The target is an RNase H type-1 domain-containing protein from Bacillaceae, and the sequence used here may represent a single domain of it. Its site combines a loop bearing tryptophan, proline and tyrosine, a largely polar stretch beside that loop, and a cluster of acidic side chains with an arginine nearby.

Target sequence: MKLKIIWKYQTKKKYQISLETDWLEIKEALLLAEDFESTGRTKEIIFLDQFDSNWSKKQVLKYIKELEEEPHNVTIFFDGGFDLSSSISGIGVCLYFSQNGKNYRRRFNEKLDGLLTNNEAEFASIENAILLLEEMNITGQTIVIKGDSQVVINQLSGDWPCYEEQHERFINRIERKCKNLKLTLQLELIKRNDNKEAHNLATQALKGNKIMSTIEVT

The starting design is a helical minibinder of 70 residues: NEEIIQAFKKMLDILAAMLEDGRKILKDNAGTLSDETKQAIDNIMREIIKAMIAIGGLVKMGFNGVDLSQ

A model of the two together, with the target as the first chain:
Amino acid sequence: MKLKIIWKYQTKKKYQISLETDWLEIKEALLLAEDFESTGRTKEIIFLDQFDSNWSKKQVLKYIKELEEEPHNVTIFFDGGFDLSSSISGIGVCLYFSQNGKNYRRRFNEKLDGLLTNNEAEFASIENAILLLEEMNITGQTIVIKGDSQVVINQLSGDWPCYEEQHERFINRIERKCKNLKLTLQLELIKRNDNKEAHNLATQALKGNKIMSTIEVT
Amino acid sequence: NEEIIQAFKKMLDILAAMLEDGRKILKDNAGTLSDETKQAIDNIMREIIKAMIAIGGLVKMGFNGVDLSQ
Repeated sequence: MKLKIIWKYQTKKKYQISLETDWLEIKEALLLAEDFESTGRTKEIIFLDQFDSNWSKKQVLKYIKELEEEPHNVTIFFDGGFDLSSSISGIGVCLYFSQNGKNYRRRFNEKLDGLLTNNEAEFASIENAILLLEEMNITGQTIVIKGDSQVVINQLSGDWPCYEEQHERFINRIERKCKNLKLTLQLELIKRNDNKEAHNLATQALKGNKIMSTIEVT
Repeated sequence: NEEIIQAFKKMLDILAAMLEDGRKILKDNAGTLSDETKQAIDNIMREIIKAMIAIGGLVKMGFNGVDLSQ
């Protein structure tokens, strides 16, 4: 959210003028408003949002505190593996987020059956990552999703055609869930070397090693 | 096994480039291509995606230690 300041400026001779800033990031607007108050010439400070709604300084401070208390800057690394001999899949999800000035990493894996290919396991890992976001009450924001499968990334983004019925069913469920949560997905294709932890989580799931943890990271 | 995995990765890059060319032909010429030509290009892209799915599966099996020589 961006804010504009309307500064009611008064001279020592009681001449008044309204001054208006450019659109500012919330924290910049708060810093600038404090600087304006320090002049001793401020009759009034009004914060205006992009919908022409007025905000008090108290309301702006409350809003920024609420934003920091919610998980944000969410990035997901995903991978899936399929064991042809057993027809068992493993999925791995590594979720990074910020909250209250700290950065966290949440790890999750799961063993699944009923899938037929590595791509289906990879789609299933994205779907389960979105379910984890729902459990964490993460809504109304952009989610960066990173994986090393060209087909999965490009079919989900809509850049490539999807001919496979099972892929289309995954995509439809993922898109419906994201719509309901008001999530926007920013899909990024990465190299396998940059997806090692998600891969290891999927491999550990295939070996029967369940992982679910959250730690603070630097 | 590493040489085989790298060969499959190169094949994926080639197939991805061919797919992008097919997408571009359809997009840039949507008003001028016959329905028969559009369908032929779509059929080619379908086979490219099938090949990429299969080759991607082989790459994953190789990374998981499966012997690709069999």

All structures and binding outcomes described here are computed rather than measured.

In the starting model, A16, L19, E20 and R23 on the binder's first helix gather around target W160. On the second helix, D42, R46 and I49 meet target Y163, M52 and I53 cover the middle of the site, K60 reaches the acidic cluster, and F63 rests against target R192. Each mutant is made from and compared with the reference, the best design so far, which is initially the starting design.

With F63Q, the binder is predicted to hold the target about as firmly as before. Glutamine at this second-helix position keeps the contact that phenylalanine makes with target R192 and adds a hydrogen bond to it. Elsewhere, binder M52 loses contact with target Q150, and binder I53 with target N119. These changes may offset one another, and the reference stands.

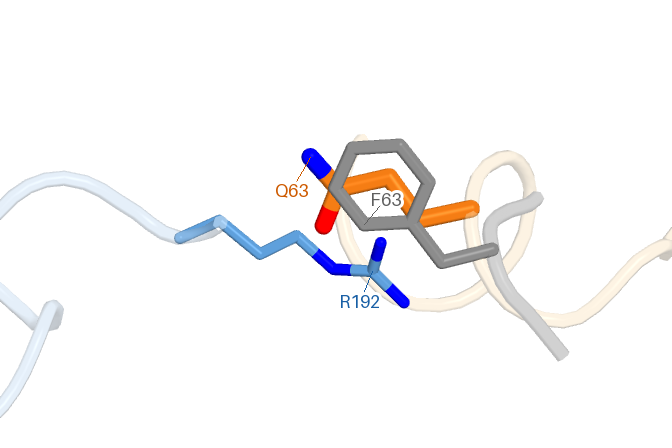
F63Q beside target R192, with the old side chain in gray, the new one in orange and target residues in blue. In every panel, a dashed line is a polar contact in that particular model; some don't hold up in repeat predictions, and the text doesn't count them.

For N64T, predicted binding stays put. The asparagine, late in the second helix, only grazes target H199 and T203, and threonine has an equally marginal contact with target D83. Little appears to be at stake in the exchange, and the edit is not retained.

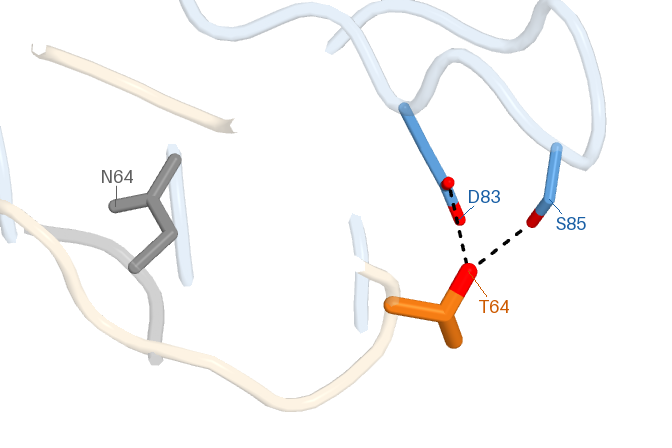
N64T near target D83 and S85, with the old binder laid onto the new pose.

What happens with N64L is that modelled binding remains level. Leucine settles against target T203 and L206, a fuller contact than asparagine makes. A nonpolar side chain suits these neighbours, but the patch may be too peripheral to matter, and the reference keeps N64.

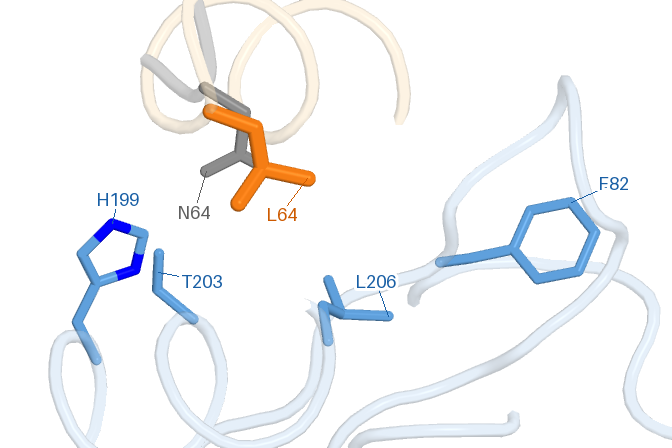
N64L with target F82, H199, T203 and L206.

The F63E mutant's predicted affinity is maintained. Glutamate lies along target R192, as phenylalanine does, and also forms a salt bridge with it. The attraction plausibly does little more than repay the cost of drawing both charges partly out of water. The starting design remains the reference.

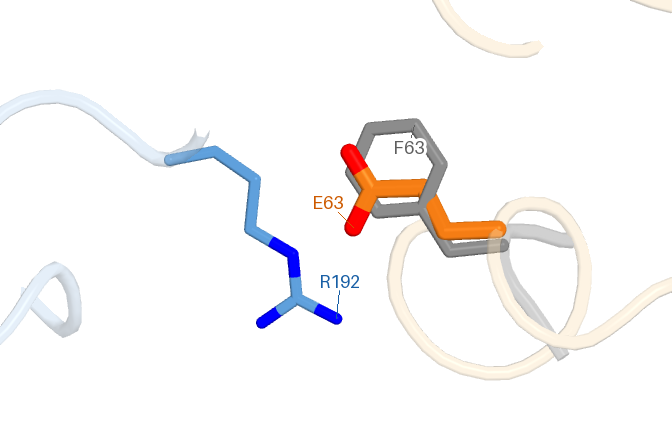
F63E beside target R192.

Under R23M/R46K/F63Q, computed binding is improved. In the first helix, R23 contacts target D159 and W160 and hydrogen-bonds to the D159 backbone, whereas methionine touches only W160. K46 preserves the contact with target Y163, and Q63 adds a hydrogen bond to target R192. Because F63Q alone is neutral and R46K is conservative, a reasonable inference is that flexible, nonpolar methionine suits the tryptophan ring, although R23M is not tested alone. All three edits pass into the new reference.

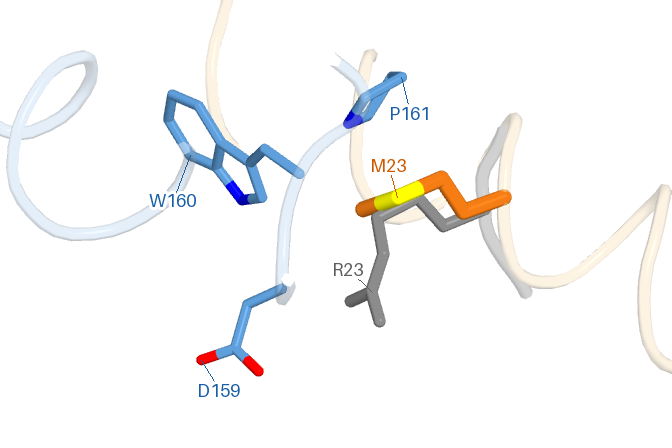
R23M with target D159, W160 and P161.

Carrying M11Q/N43D/K46R, the binder is expected to bind like the reference. Position 11 in the first helix and position 43 in the second have no persistent contact with the target before or after editing, while arginine at 46 leans on target Y163 just as lysine does. The two long, basic side chains appear interchangeable, which also argues against R46K as the source of the preceding gain. None of these edits is kept.

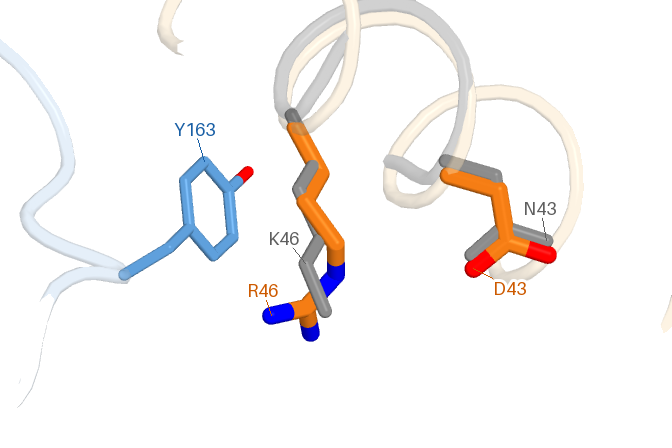
K46R and N43D with target Y163.

With G56E, the binder holds the target more firmly in the prediction. Glycine in the second helix makes no lasting contact, but glutamate hydrogen-bonds to target N119 and S149 and to the backbone of Q150 and V151, while fitting against S149 and V151. A carboxylate is well suited to such a group of hydrogen-bond donors, and the benefit apparently outweighs the nearby negative charge of target E122. Replacing glycine may also steady the helix. This mutant becomes the reference.

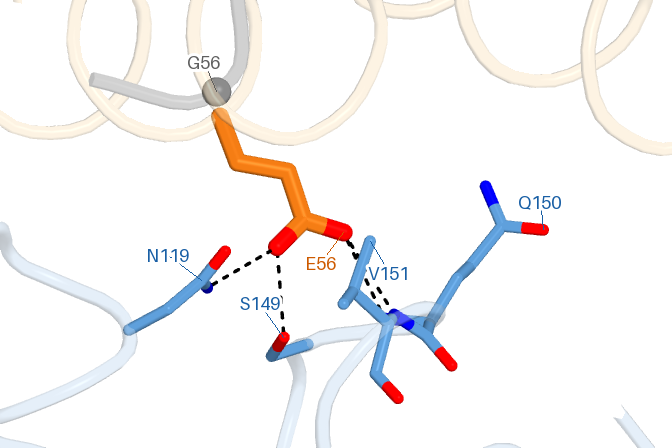
G56E with target N119, S149, Q150 and V151.

In the case of I53M, computed binding hardly moves. Isoleucine in the second helix touches target N119, V151, E164 and H167, and methionine retains all but N119. This surface seems to accept either a branched or an unbranched hydrophobic side chain of similar size. The reference keeps I53.

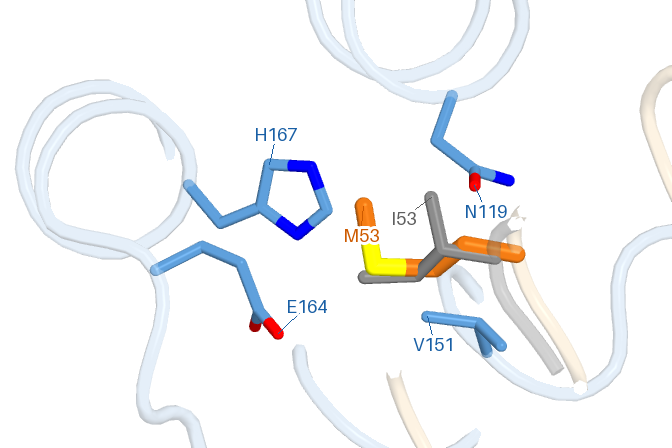
I53M with target N119, V151, E164 and H167.

The effect of L12S/L19W/M45F is that predicted binding falls sharply. Tryptophan at 19 in the first helix touches target P161 as well as W160, the partner of the original leucine. Position 12 still only brushes target Q150, and position 45 in the second helix goes from grazing target P161 and Y163 to grazing Y163 alone.

The surrounding contacts also shift. Binder M23 leaves target W160, binder D42 loses its backbone hydrogen bond to target Y163, and binder I49 moves from target P161 to W160, while binder D13 gains a hydrogen bond to target Q150. The two larger rings may crowd the fit around the loop, but the loss cannot be assigned to one edit. The mutant is set aside.

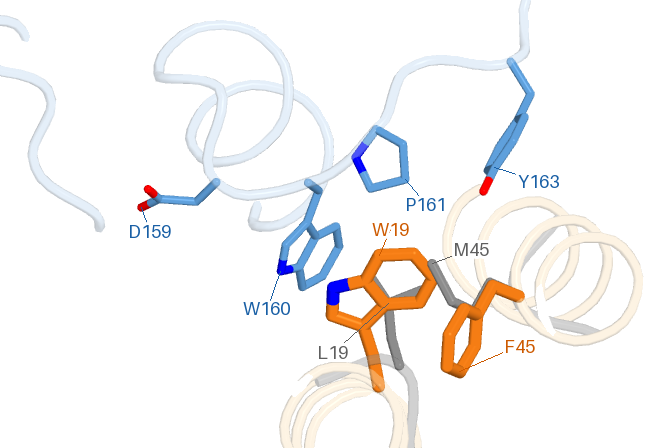
L19W and M45F with target D159, W160, P161 and Y163.

The I49A/M52H/Q63F mutant's modelled affinity is greatly decreased. All three edits lie in the second helix. Alanine at 49 still reaches target Y163 but no longer P161, histidine at 52 retains target Q150 and W160 and adds a hydrogen bond to Q150, and F63 gives up the hydrogen bond to target R192. Binder L19 gains contact with target P161, but binder E20 loses its hydrogen bond to target W160, and binder I53 parts from target N119 and H167. Since phenylalanine and glutamine perform alike at 63 in the starting design, poorer hydrophobic packing at 49, 52 or both is the likelier cause. The reference is unchanged.

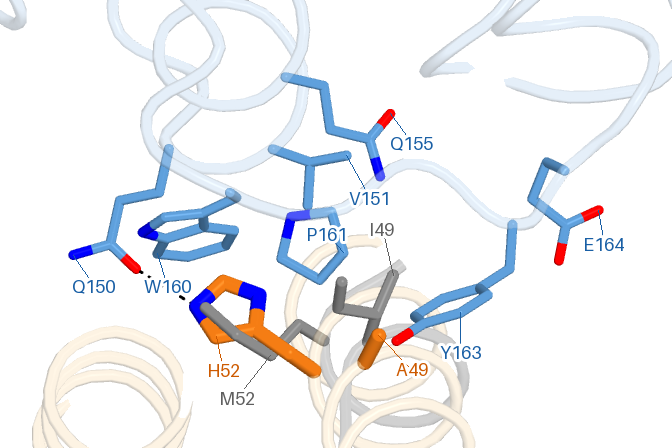
M52H and I49A with target residues including Q150, W160, P161 and Y163.

Predicted binding under E20K/K46S/E56H is severely impaired. In the reference, E20 hydrogen-bonds to target W160, K46 lies against target Y163, and E56 engages the polar groups around target S149. The mutant cannot be placed reliably on the target, so its contacts offer no explanation. On chemical grounds, lysine cannot accept a hydrogen bond from tryptophan, serine offers little packing surface, and histidine is a poor mimic of a carboxylate. Any of these could contribute, and none of the edits is carried forward.

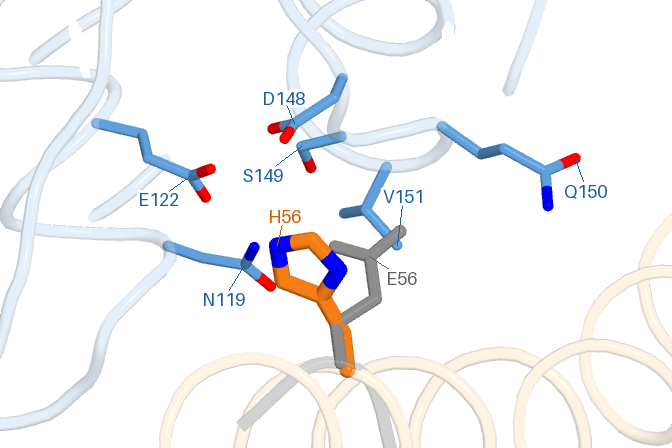
E56H near target N119, E122, S149 and V151, with the mutant laid onto the reference pose.

Carrying L12M/D13P/E56D, the binder is predicted to bind worse than the reference. Aspartate, one methylene shorter than glutamate, keeps the hydrogen bonds to target N119 and S149 but loses those to the Q150 and V151 backbone, along with the close packing. In the first helix, M12 skims target Q150 as leucine does, and P13 lacks the faint contact that D13 has with it. Binder I49 and M52 also lose target P161 and Q150, respectively. Shorter reach at 56 and distortion of the helix by proline are both plausible causes, and the reference is retained.

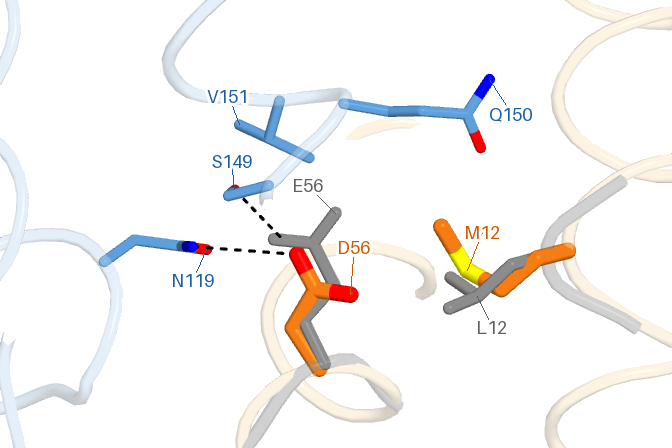
E56D and L12M with target N119, S149, Q150 and V151.

With K60Q, the modelled binder holds the target about as firmly as the reference does. Lysine in the second helix forms salt bridges with target D79, E122 and D148, but also lies near the positive charge of target R192. Glutamine exchanges these interactions for a hydrogen bond to the backbone of target G80 and stays against target N118. Reduced repulsion and a lower cost of shedding water may compensate for the lost bridges. K60 remains in the reference.

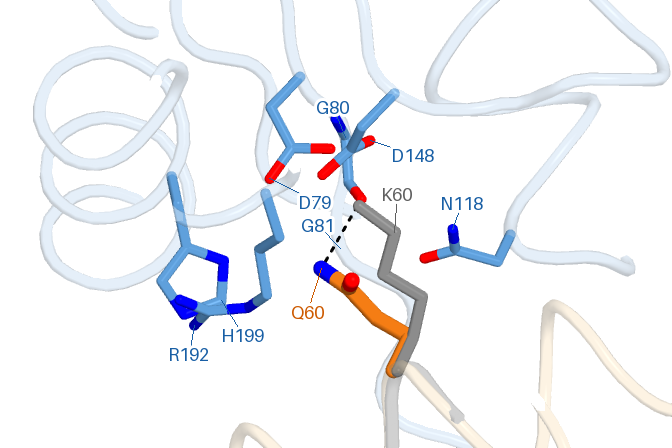
K60Q with target residues including D79, G80, N118, D148 and R192.

As for L12S alone, expected binding stays put. Serine turns a glancing contact with target Q150 into a hydrogen bond, while binder Q63 loses its hydrogen bond to target R192. The edit is not kept, but its neutrality suggests that the large loss with L12S/L19W/M45F involves one or both aromatic substitutions.

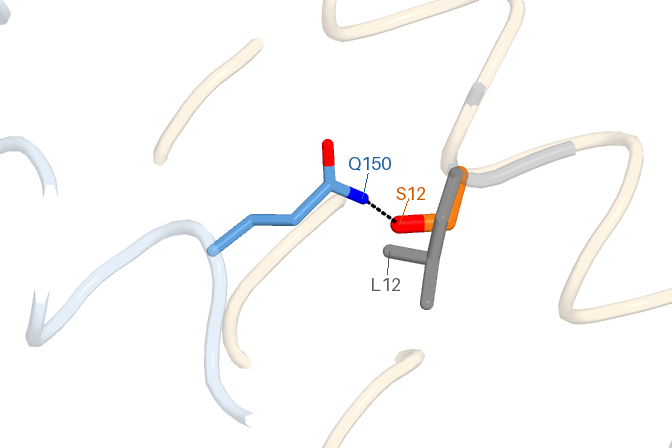
L12S beside target Q150.

The result of Q63L is that predicted binding is essentially unchanged. Leucine stays against target R192 without the hydrogen bond that glutamine provides. Every side chain tried at 63 touches this arginine, and adding a polar bond seems to confer no clear advantage. The reference keeps Q63.

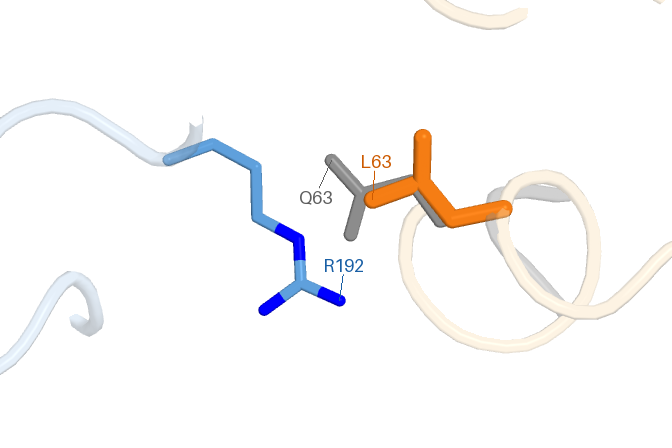
Q63L beside target R192.

The A16F mutant's computed affinity is decreased. Both alanine and phenylalanine at this first-helix position contact target W160, but in the mutant binder E20, one turn away, loses its hydrogen bond to that tryptophan. The larger ring probably disturbs a close fit that a methyl group allows, and the edit is discarded.

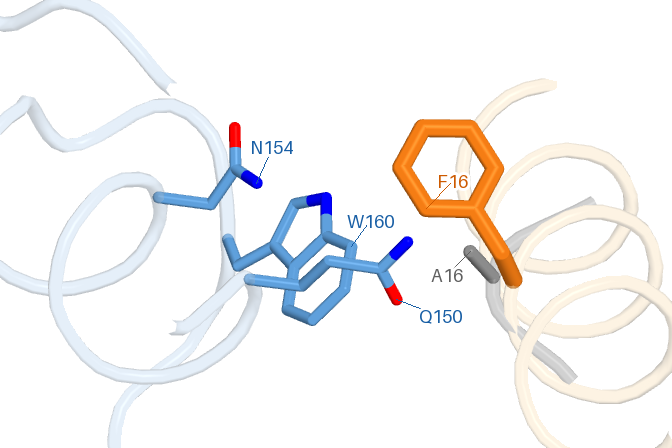
A16F with target Q150, N154 and W160.

The best design overall is R23M/R46K/G56E/F63Q, which has a confidently modelled interface and is predicted to bind far better than the starting design.

Its sequence is: NEEIIQAFKKMLDILAAMLEDGMKILKDNAGTLSDETKQAIDNIMKEIIKAMIAIEGLVKMGQNGVDLSQ

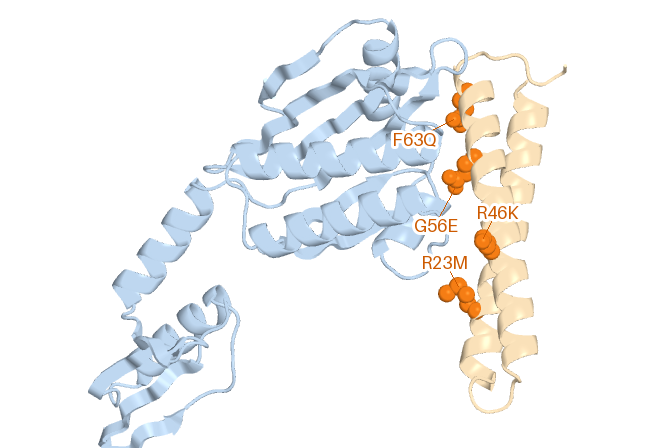
The whole final complex, with the target in pale blue, the binder in pale orange and the side chains that differ from the start as orange spheres.

Against this target, the predictions favor a binder that fits closely around the loop bearing W160, P161 and Y163. The first helix meets target W160 with a small residue at 16, aliphatic L19, a hydrogen-bond acceptor at 20 and, by inference, methionine in preference to arginine at 23. The second helix meets target Y163 with D42 and either lysine or arginine at 46, and supplies medium-sized hydrophobic side chains at 49, 52 and 53. The clearest gain from a single edit is glutamate at binder position 56, which is long enough to reach the backbone of target Q150 and V151 as well as N119 and S149.

Binder positions 60, 63 and 64 tolerate the alternatives tried, and salt bridges at 60 or 63 bring no clear predicted benefit. The predictions argue against a bulky ring at 16. Less specifically, because the evidence comes from combined edits, they also disfavor aromatics at 19 and 45, a smaller residue at 49 with a more polar one at 52, loss of the glutamates at 20 and 56 with serine at 46, and proline in the first helix with a shortened acid at 56.